Client: The target is the flavodoxin-like domain-containing protein from a Bacteroidales bacterium, and this sequence may be only one domain of it. The binder is an 80-residue minibinder. Every structure and outcome we discuss is a structure prediction model's opinion of the interface, not a laboratory measurement.
Target sequence: MVGEFRVGRKQIINIINMKTAIIYYSKKGTTQKVAKIISEKLNSEEDLINLKQNTPLDISSYDRIIIGTPIYAGNSSKKVKKFITANQHHLLKKEIGLYVCGMEKEEEKQREELERAYPKELIDKAKSKQFLGGEFLFENMNFFERMIIKKIAKTDKSISALNHQNIDRFIQDISL
Starting binder sequence: EEEDDDDDDDDEAAGALLRARRRRARKIVVRLIREDPGLDLTSPAVQQRVRRLVAPVFDSDKQLSSFMASFAEVVAMAAQ

Computed backbone of the complex, before any changes:
Amino acid sequence: MVGEFRVGRKQIINIINMKTAIIYYSKKGTTQKVAKIISEKLNSEEDLINLKQNTPLDISSYDRIIIGTPIYAGNSSKKVKKFITANQHHLLKKEIGLYVCGMEKEEEKQREELERAYPKELIDKAKSKQFLGGEFLFENMNFFERMIIKKIAKTDKSISALNHQNIDRFIQDISL
Amino acid sequence: EEEDDDDDDDDEAAGALLRARRRRARKIVVRLIREDPGLDLTSPAVQQRVRRLVAPVFDSDKQLSSFMASFAEVVAMAAQ
């Protein structure tokens, strides 16, 4: 086996066996649903960690960190921002993927929301960064939330607008 | 002040009280919406009015701000 060939095999094996955490905040399940889709498409060991749970988190053992946040009115999750601030020194030493979930339809505004959600240093370092779309799932909402949504959006139908092309692109980029 | 989490029962009771306060706050907002069908919930002025109306329900600014953040999240999600 030639050294270049062995290096190529080692890189493929490391990608498949990379210890990965997918760290996200999800209140209504959309960002978690996307995390599960990402995990299903990766050939690596992934821990799915929802920051809603407030469990102490040590990222030192992970080779790769994928971070996800919902976008509400152009703003990312405060819990995700706090996690990044507390761990940025460590994150900058790891392989990084970044995603956002939201309902924005305009591509330029989607890019602005993604870039606003994360520090520039992480955006610049990330191997993969994408706006992955979002959902309104009434079955995940209480009566009060449904009433507000019906009043504002004038709809009683759940909407799924996940961007499966961008999800596939996210997976391709993070796997390289 | 710091003894609220001395016992599992204390934690559970504190949780139940907060859930009841949130439920009361929700009822106030529902009534407001029903009384003014043209109300613009995305308006900062309306959200500040909601904050003033529900403020007496909560023990602390922390509890009030948490409720208002959750309310604002649903409004923002719906307005996309």
């Amino acid at each position: 086996m030639v050294g270049e060939f062995r290096v190529g095999r080692k890189q493929i094996i490391n990608i498949i066996n990379m210890k990965t955490a997918i760290i996200y905040y999800s209140k209504k399940g959309t960002t978690q649903k996307v995390a599960k889709i990402i995990s299903e498409k990766l050939n690596s060991e992934e821990d799915l960690i929802n920051l809603k749970q407030n469990t102490p988190l040590d990222i030192s053992s992970y080779d790769r960190i994928i971070i996800g946040t919902p976008i509400y009115a152009g703003n990312s999750s405060k819990k995700v921002k706090k996690f990044i601030t507390a761990n940025q020194h460590h994150l900058l030493k790891k392989e990084i993927g970044l995603y956002v979930c939201g309902m924005e339809k305009e591509e330029e505004k989607q890019r602005e929301e993604l870039e606003r959600a994360y520090p520039k240093e992480l955006i610049d370092k990330a191997k993969s960064k994408q706006f992955l779309g979002g959902e309104f799932l009434f079955e995940n909402m209480n009566f009060f939330e449904r009433m507000i949504i019906k009043k504002i959006a004038k709809t009683d139908k759940s909407i799924s607008a996940l961007n499966h092309q961008n999800i596939d692109r996210f997976i391709q980029d993070i796997s390289l | 002040e710091e003894e609220d989490d001395d016992d599992d029962d204390d934690d559970e009771a504190a949780g139940a009280l907060l859930r009841a306060r949130r439920r009361r706050a929700r009822k106030i907002v529902v009534r407001l919406i029903r009384e003014d069908p043209g109300l613009d919930l995305t308006s900062p002025a309306v959200q500040q009015r909601v904050r003033r109306l529900v403020a007496p329900v909560f023990d602390s600014d922390k509890q009030l701000s948490s409720f208002m953040a959750s309310f604002a999240e649903v409004v923002a999600m719906a307005a996309q």
The first edit is Q80L, at the binder's last residue, in the loop after helix 3. What happens to predicted binding?

Consultant: Binding is predicted to deteriorate, so the starting design stays the incumbent. The side chain of Q80 hydrogen-bonds to the backbone of the target's I71. Leucine has no polar group to make that bond, which probably counts against it. The model doesn't settle on a placement for L80, so any new contacts can't be read.

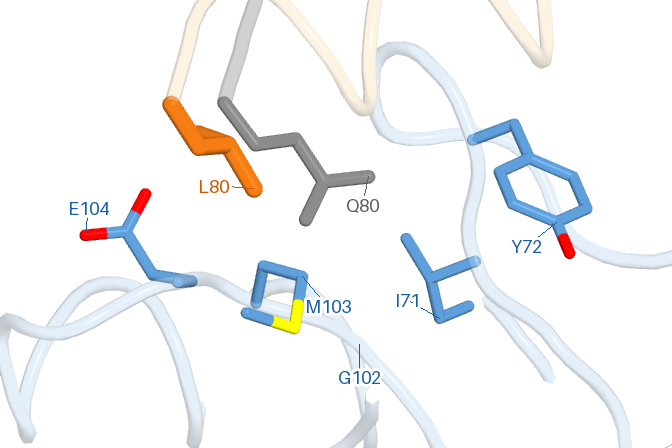
Q80L near the target's I71, Y72 and M103, with the old side chain in gray, the new one in orange and the target's residues in blue. In every panel, a dashed line is a polar contact in that particular model; the discussion ignores those that don't recur across predictions.

Client: Next is A76N, in binder helix 3. How does it affect the predicted bound state?

Consultant: The bound state is predicted to be destabilised, and the incumbent is unchanged. A76 is a small side chain resting against the target's Y72. Asparagine is larger and polar, and perhaps sits less easily against that ring. Its own position is not predicted with confidence.

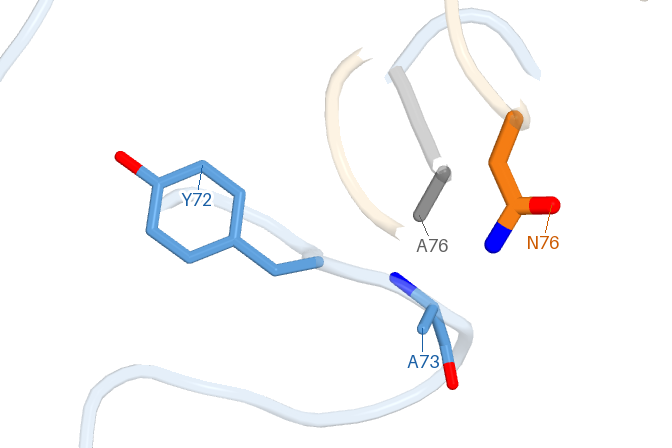
A76N beside the target's Y72 and A73.

Client: Now four edits together: V29M in helix 1, L41I in the loop after it, V74R in helix 3 and Q80W at the end of the chain. How well is this design expected to bind?

Consultant: Probably much less well than the incumbent, which stays. In the incumbent, V29 touches the target's F144, L41 covers I148, K151 and I152, V74 lies against E145, I148 and I149, and Q80 bonds to the backbone of I71. None of the replacements has a reliable placement. One plausible problem is R74, which brings a charge to a site lined by two isoleucines, but the four edits can't be separated here.

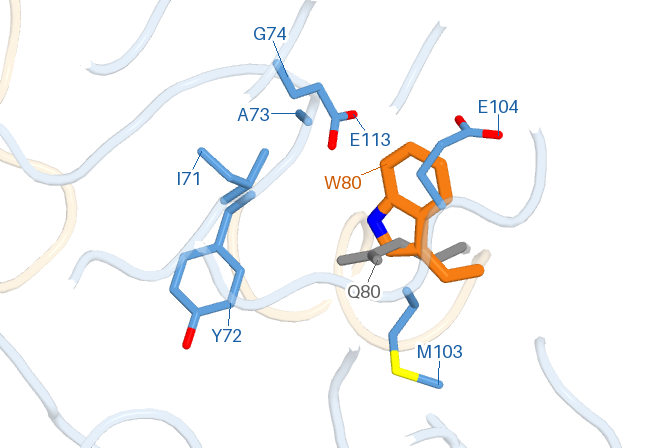
Q80W, one of four edits in this design, near the target's I71, Y72, M103 and E104.

Client: Another group: L39F and L41V in the loop after helix 1, with E73R and V75K in helix 3. Which way does predicted binding move?

Consultant: Sharply downward, so the incumbent stays. L39 has a backbone hydrogen bond to the target's K151, and L41 packs against I148, K151 and I152. E73 meets Y72, and V75 meets I152. The edits add two positive charges to a binder facing several target lysines, and repulsion may contribute. The new contacts are unresolved, and no single edit can be blamed.

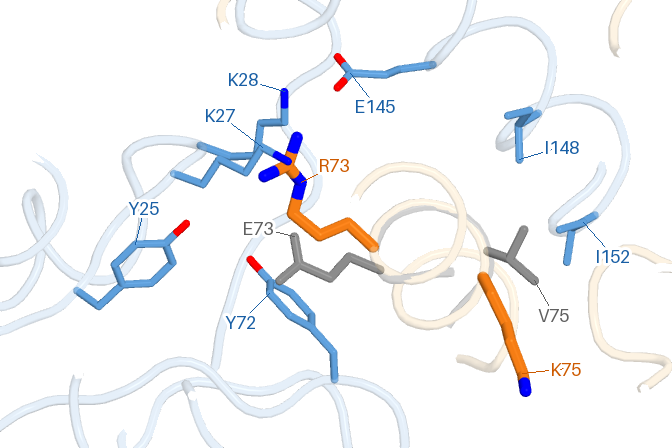
E73R and V75K, laid onto the earlier design's pose, near the target's K27, K28, Y72 and I152.

Client: V74G changes helix 3 alone. What does it do to the predicted bound state?

Consultant: It is predicted to destabilise the bound state strongly, and the incumbent stays. V74 fills space against the target's E145, I148 and I149. Glycine has no side chain to do that, so lost hydrophobic contact is the likely reason. Here the edit stands alone, so the large drop belongs to position 74, even though the variant's pose is uncertain.

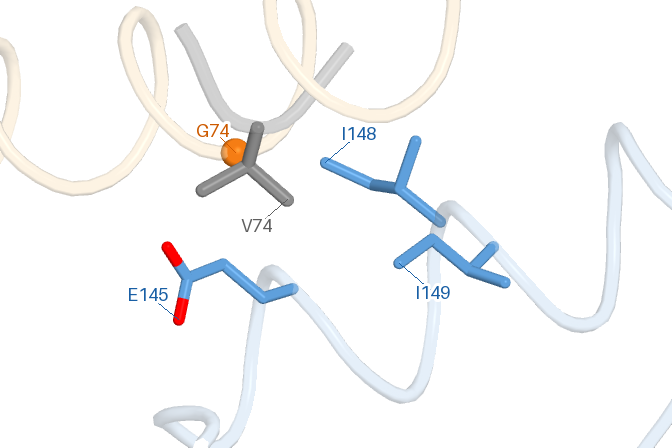
V74G facing the target's E145, I148 and I149.

Client: Four more together: D36L and P37Q in the loop after helix 1, and E73N and M77H in helix 3. Which way does predicted binding go?

Consultant: Probably down, so the incumbent is kept. D36 comes only marginally near the target's K151, while P37 hydrogen-bonds to K151 through its backbone. E73 touches Y72, and M77 packs against Y72, F136 and M141. Histidine is more polar than methionine and may suit that largely hydrophobic contact less well. That is only one candidate among four edits, and the model gives no dependable new contacts.

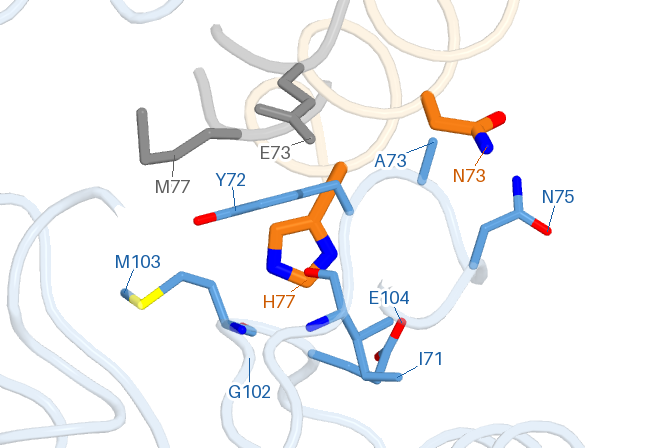
M77H and E73N, laid onto the earlier design's pose, near the target's Y72, A73 and M103.

Client: Back to the end of the chain, with Q80F alone. What direction does predicted binding take?

Consultant: Binding is predicted to improve, and Q80F is carried forward in the new incumbent. The side-chain hydrogen bond from Q80 to the backbone of the target's I71 is gone. In its place, F80 packs against M103 and F136. A large aromatic side chain suits those two hydrophobic residues, which probably more than repays the lost bond.

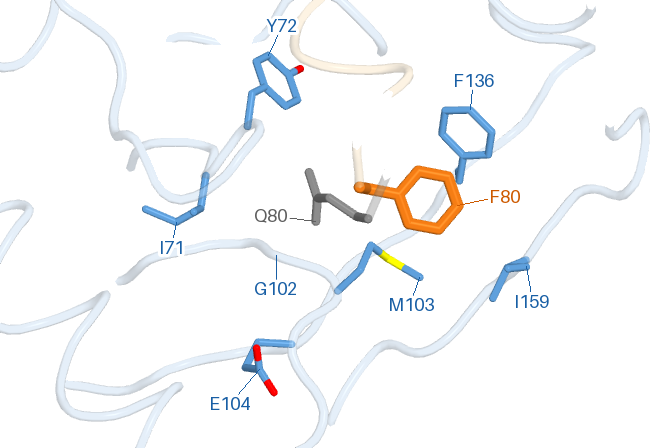
Q80F near the target's I71, M103, F136 and I159.

Client: A16P falls in helix 1. What is its predicted effect on the bound state?

Consultant: The bound state is predicted to be stabilised, so A16P joins Q80F in the incumbent. Neither A16 nor P16 has a steady contact with the target. Proline does restrict the backbone, but nothing at the interface shows why that would help, so the gain remains unexplained.

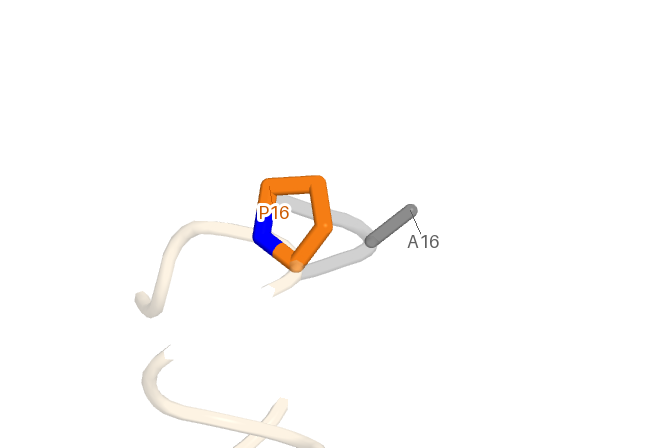
A16P in the binder, with no target residue close enough to be drawn.

Client: F80Q puts the original glutamine back, now alongside P16. How well is that expected to bind?

Consultant: Probably less well than the incumbent, so F80 stays. Q80 still touches the target's M103 and F136 and adds Y72, while M77 gains contacts with F136, M141 and I149. Counting contacts would therefore mislead. A likely reason is that glutamine, being polar, is a poorer partner for M103 and F136 than an aromatic ring.

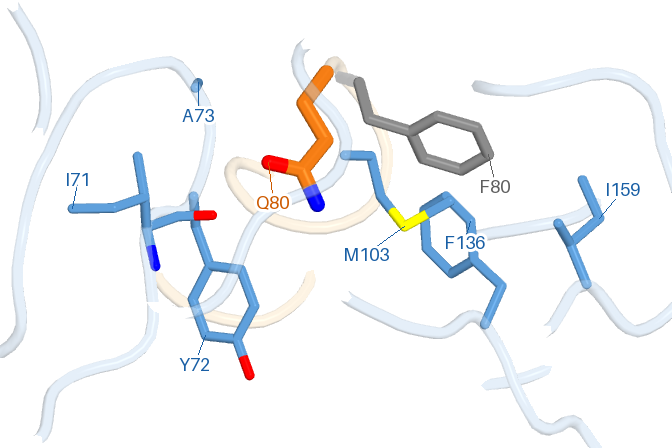
F80Q near the target's Y72, M103 and F136.

Client: E73M, in helix 3, is next. Where does predicted binding go?

Consultant: Down, and the incumbent keeps E73. In this incumbent, E73 forms a hydrogen bond to the target's Y25 and a salt bridge with K27, and also packs against Y25 and Y72. M73 still lies against K27 and Y72, but methionine has no charge to pair with the lysine. Losing those polar interactions is the probable cost.

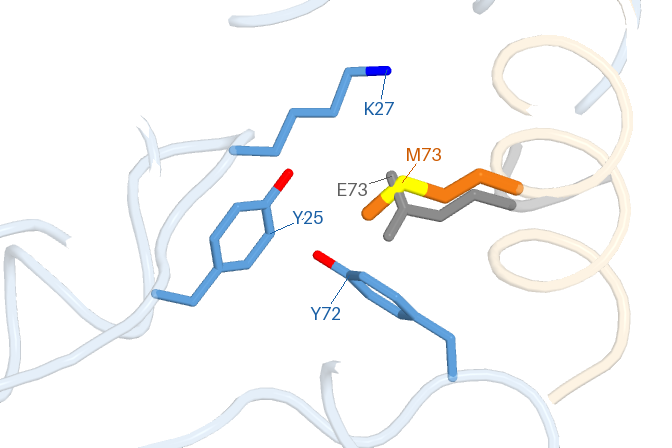
E73M beside the target's Y25, K27 and Y72.

Client: At position 80 again, the edit is F80L. What does it do to the predicted bound state?

Consultant: The bound state is predicted to be strongly destabilised, and F80 is retained. L80 keeps contact with the target's M103 but loses F136. M77 picks up F136 and M141, while A76 loses its backbone-to-backbone hydrogen bond with A73. Leucine is smaller and lacks the aromatic ring, so it probably fills this site less well.

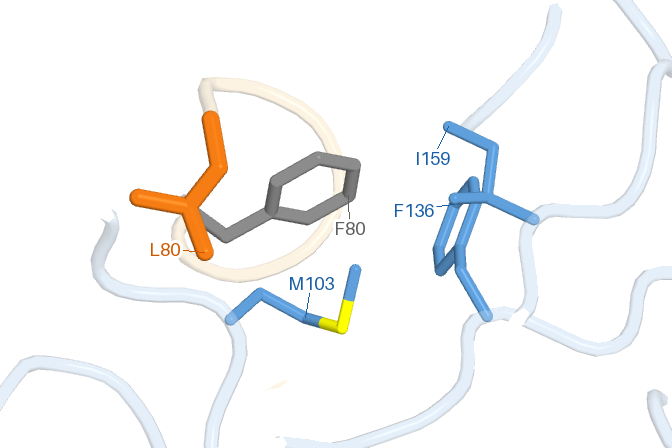
F80L near the target's M103, F136 and I159.

Client: M77R places an arginine in helix 3. How well is this design expected to bind?

Consultant: Probably less well than before, so M77 stays in the incumbent. M77 packs against the target's K28 and Y72. R77 keeps Y72 and gains a salt bridge with E145, yet gives up the K28 contact. Arginine and K28 carry like charges, which may offset the new pairing. Elsewhere, binder residue D6 gains contact with F144, and D8 is no longer close to the like-charged E145, but neither change rescues the prediction.

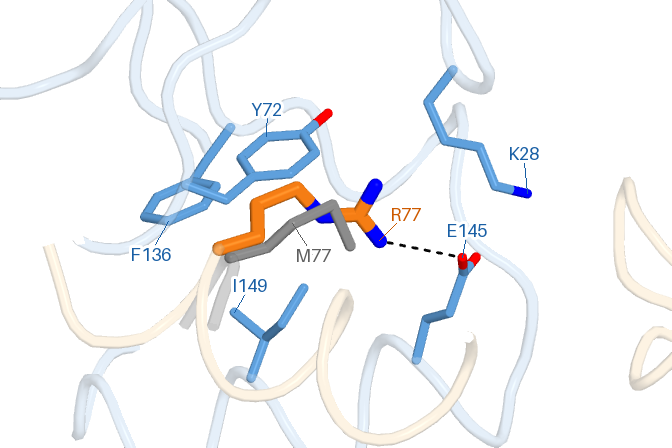
M77R near the target's K28, Y72 and E145.

Client: A76S is a small change in helix 3. Which way does predicted binding go?

Consultant: It is predicted to fall a long way, and the incumbent keeps A76. A76 packs against the target's Y72 and shares a backbone-to-backbone hydrogen bond with A73. With S76, that bond is replaced by one from the serine side chain to the backbone of A73, and the Y72 contact remains. The added polar group may be unwelcome here, but the contacts don't fully account for so large a drop.

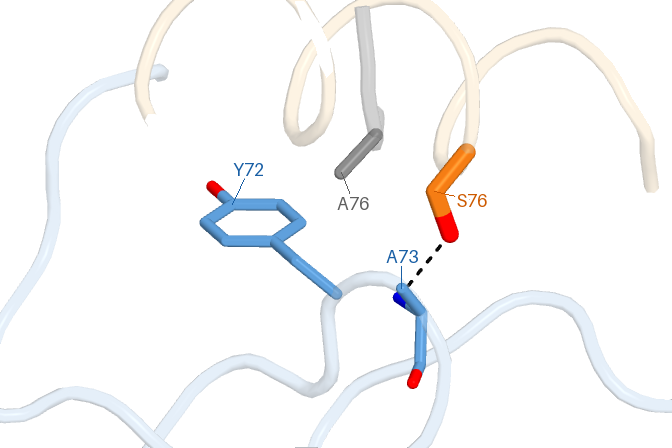
A76S beside the target's Y72 and A73.

Client: Another four together: E2W in the loop at the start of the chain, A13G in the loop before helix 1, and K62A and V74I in helix 3. How does the predicted bound state respond?

Consultant: It is predicted to be stabilised, and all four edits enter the new incumbent. W2 keeps the contact E2 had with the target's F143, and an aromatic side chain plausibly suits that partner better. Positions 13 and 62 have no steady target contact before or after. I74 keeps E145 and I148, gains F144 and loses I149. I33 also gains I148, while F71 loses F144. The gain belongs to the group, since nothing isolates one edit.

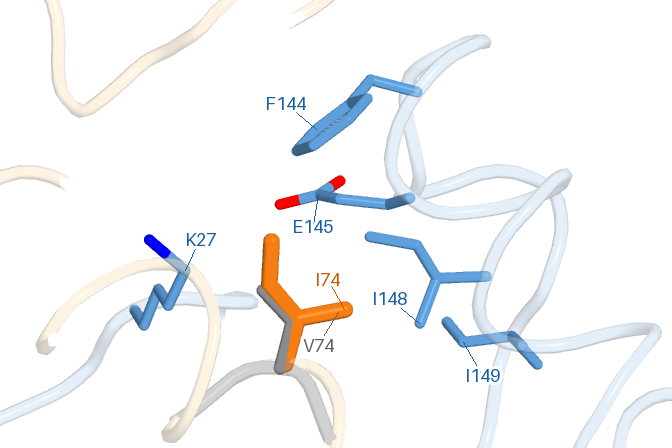
V74I, one of four edits in this design, near the target's F144, E145, I148 and I149.

Client: Four edits again: V30Y in helix 1, L41W in the loop after it, A76W in helix 3 and A79F in the loop that ends the chain. How well is this design expected to bind?

Consultant: Probably far less well than the incumbent, which stays. V30 packs against the target's F143, F144 and M147, L41 against I148, K151 and I152, and A76 against Y72, with its backbone bond to A73. A79 only grazes I152. All four replacements are bulky aromatics, and the existing surface may lack room for them. Their placements are uncertain, so the share of each is unknown.

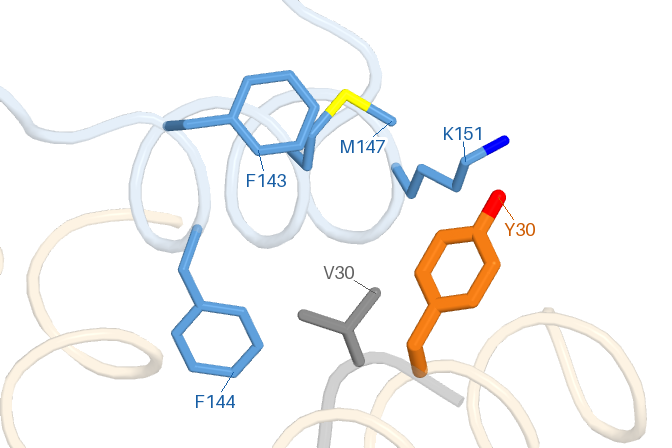
V30Y, one of four edits in this design, near the target's F143, F144 and M147.

Client: F80L comes up again, this time with W2, G13, A62 and I74 in place. What happens to predicted binding?

Consultant: It is predicted to deteriorate greatly, so F80 stays. F80 now packs against the target's M103, F136 and I159, and L80 keeps only M103. I33 loses I148, and L41 loses I148 and K151, while F71 gains F144. The smaller, non-aromatic side chain again seems a poor substitute, as it did in the earlier incumbent.

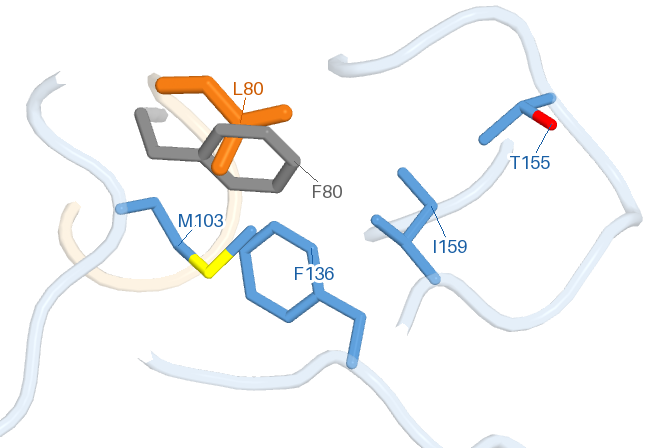
F80L near the target's M103, F136 and I159.

Client: Which design is the overall best, and what does it carry?

Consultant: It is the incumbent with E2W, A13G, A16P, K62A, V74I and Q80F, and its predicted binding is far stronger than the starting design's.
Final binder sequence: EWEDDDDDDDDEGAGPLLRARRRRARKIVVRLIREDPGLDLTSPAVQQRVRRLVAPVFDSDAQLSSFMASFAEIVAMAAF

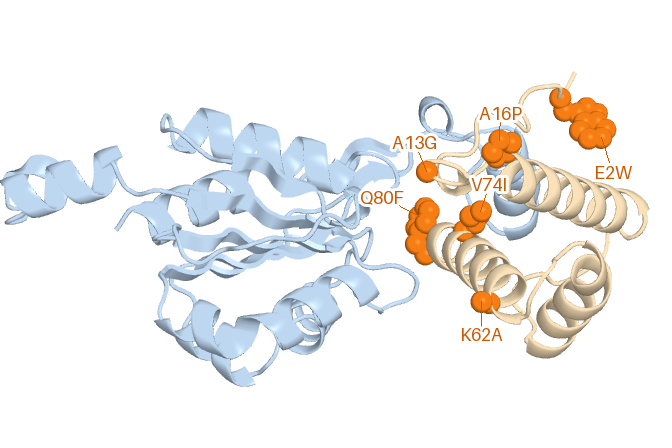
The whole final complex, with the target in pale blue, the binder in pale orange and the side chains that differ from the start as orange spheres.

Client: What does this target want from a binder?

Consultant: The predictions favor a mostly hydrophobic contact surface with well-placed acids at its edge. At position 80, they favor phenylalanine against the target's M103, F136 and I159. Glutamine and leucine both do worse there, leucine in two backgrounds.

Position 74 wants an aliphatic side chain facing E145 and I148. Glycine is strongly disfavored, and isoleucine is supported only as part of a successful group. Position 76 favors alanine beside Y72 and A73: asparagine and serine both lose, and tryptophan appears only in a failed group.

Position 73 favors glutamate, which can pair with K27 and bond to Y25. Position 77 favors methionine over arginine, even though arginine gains a salt bridge. In the loop and helix 1, L41 against I148, K151 and I152, and V30 against F143, F144 and M147, look worth keeping, but their replacements were tried only in groups. W2 against F143 is promising with the same doubt.

In the final model, D9 pairs with K28 and K52, and D10 with K27, so acids near these lysines look sensible, though neither was varied. The predictions advise against stripping side chains from the hydrophobic core of the interface, adding polar groups at position 76 and, more tentatively, adding bulk there or placing positive charge near the lysines. Finally, A16P is a reminder that a predicted gain can come from a residue that never touches the target.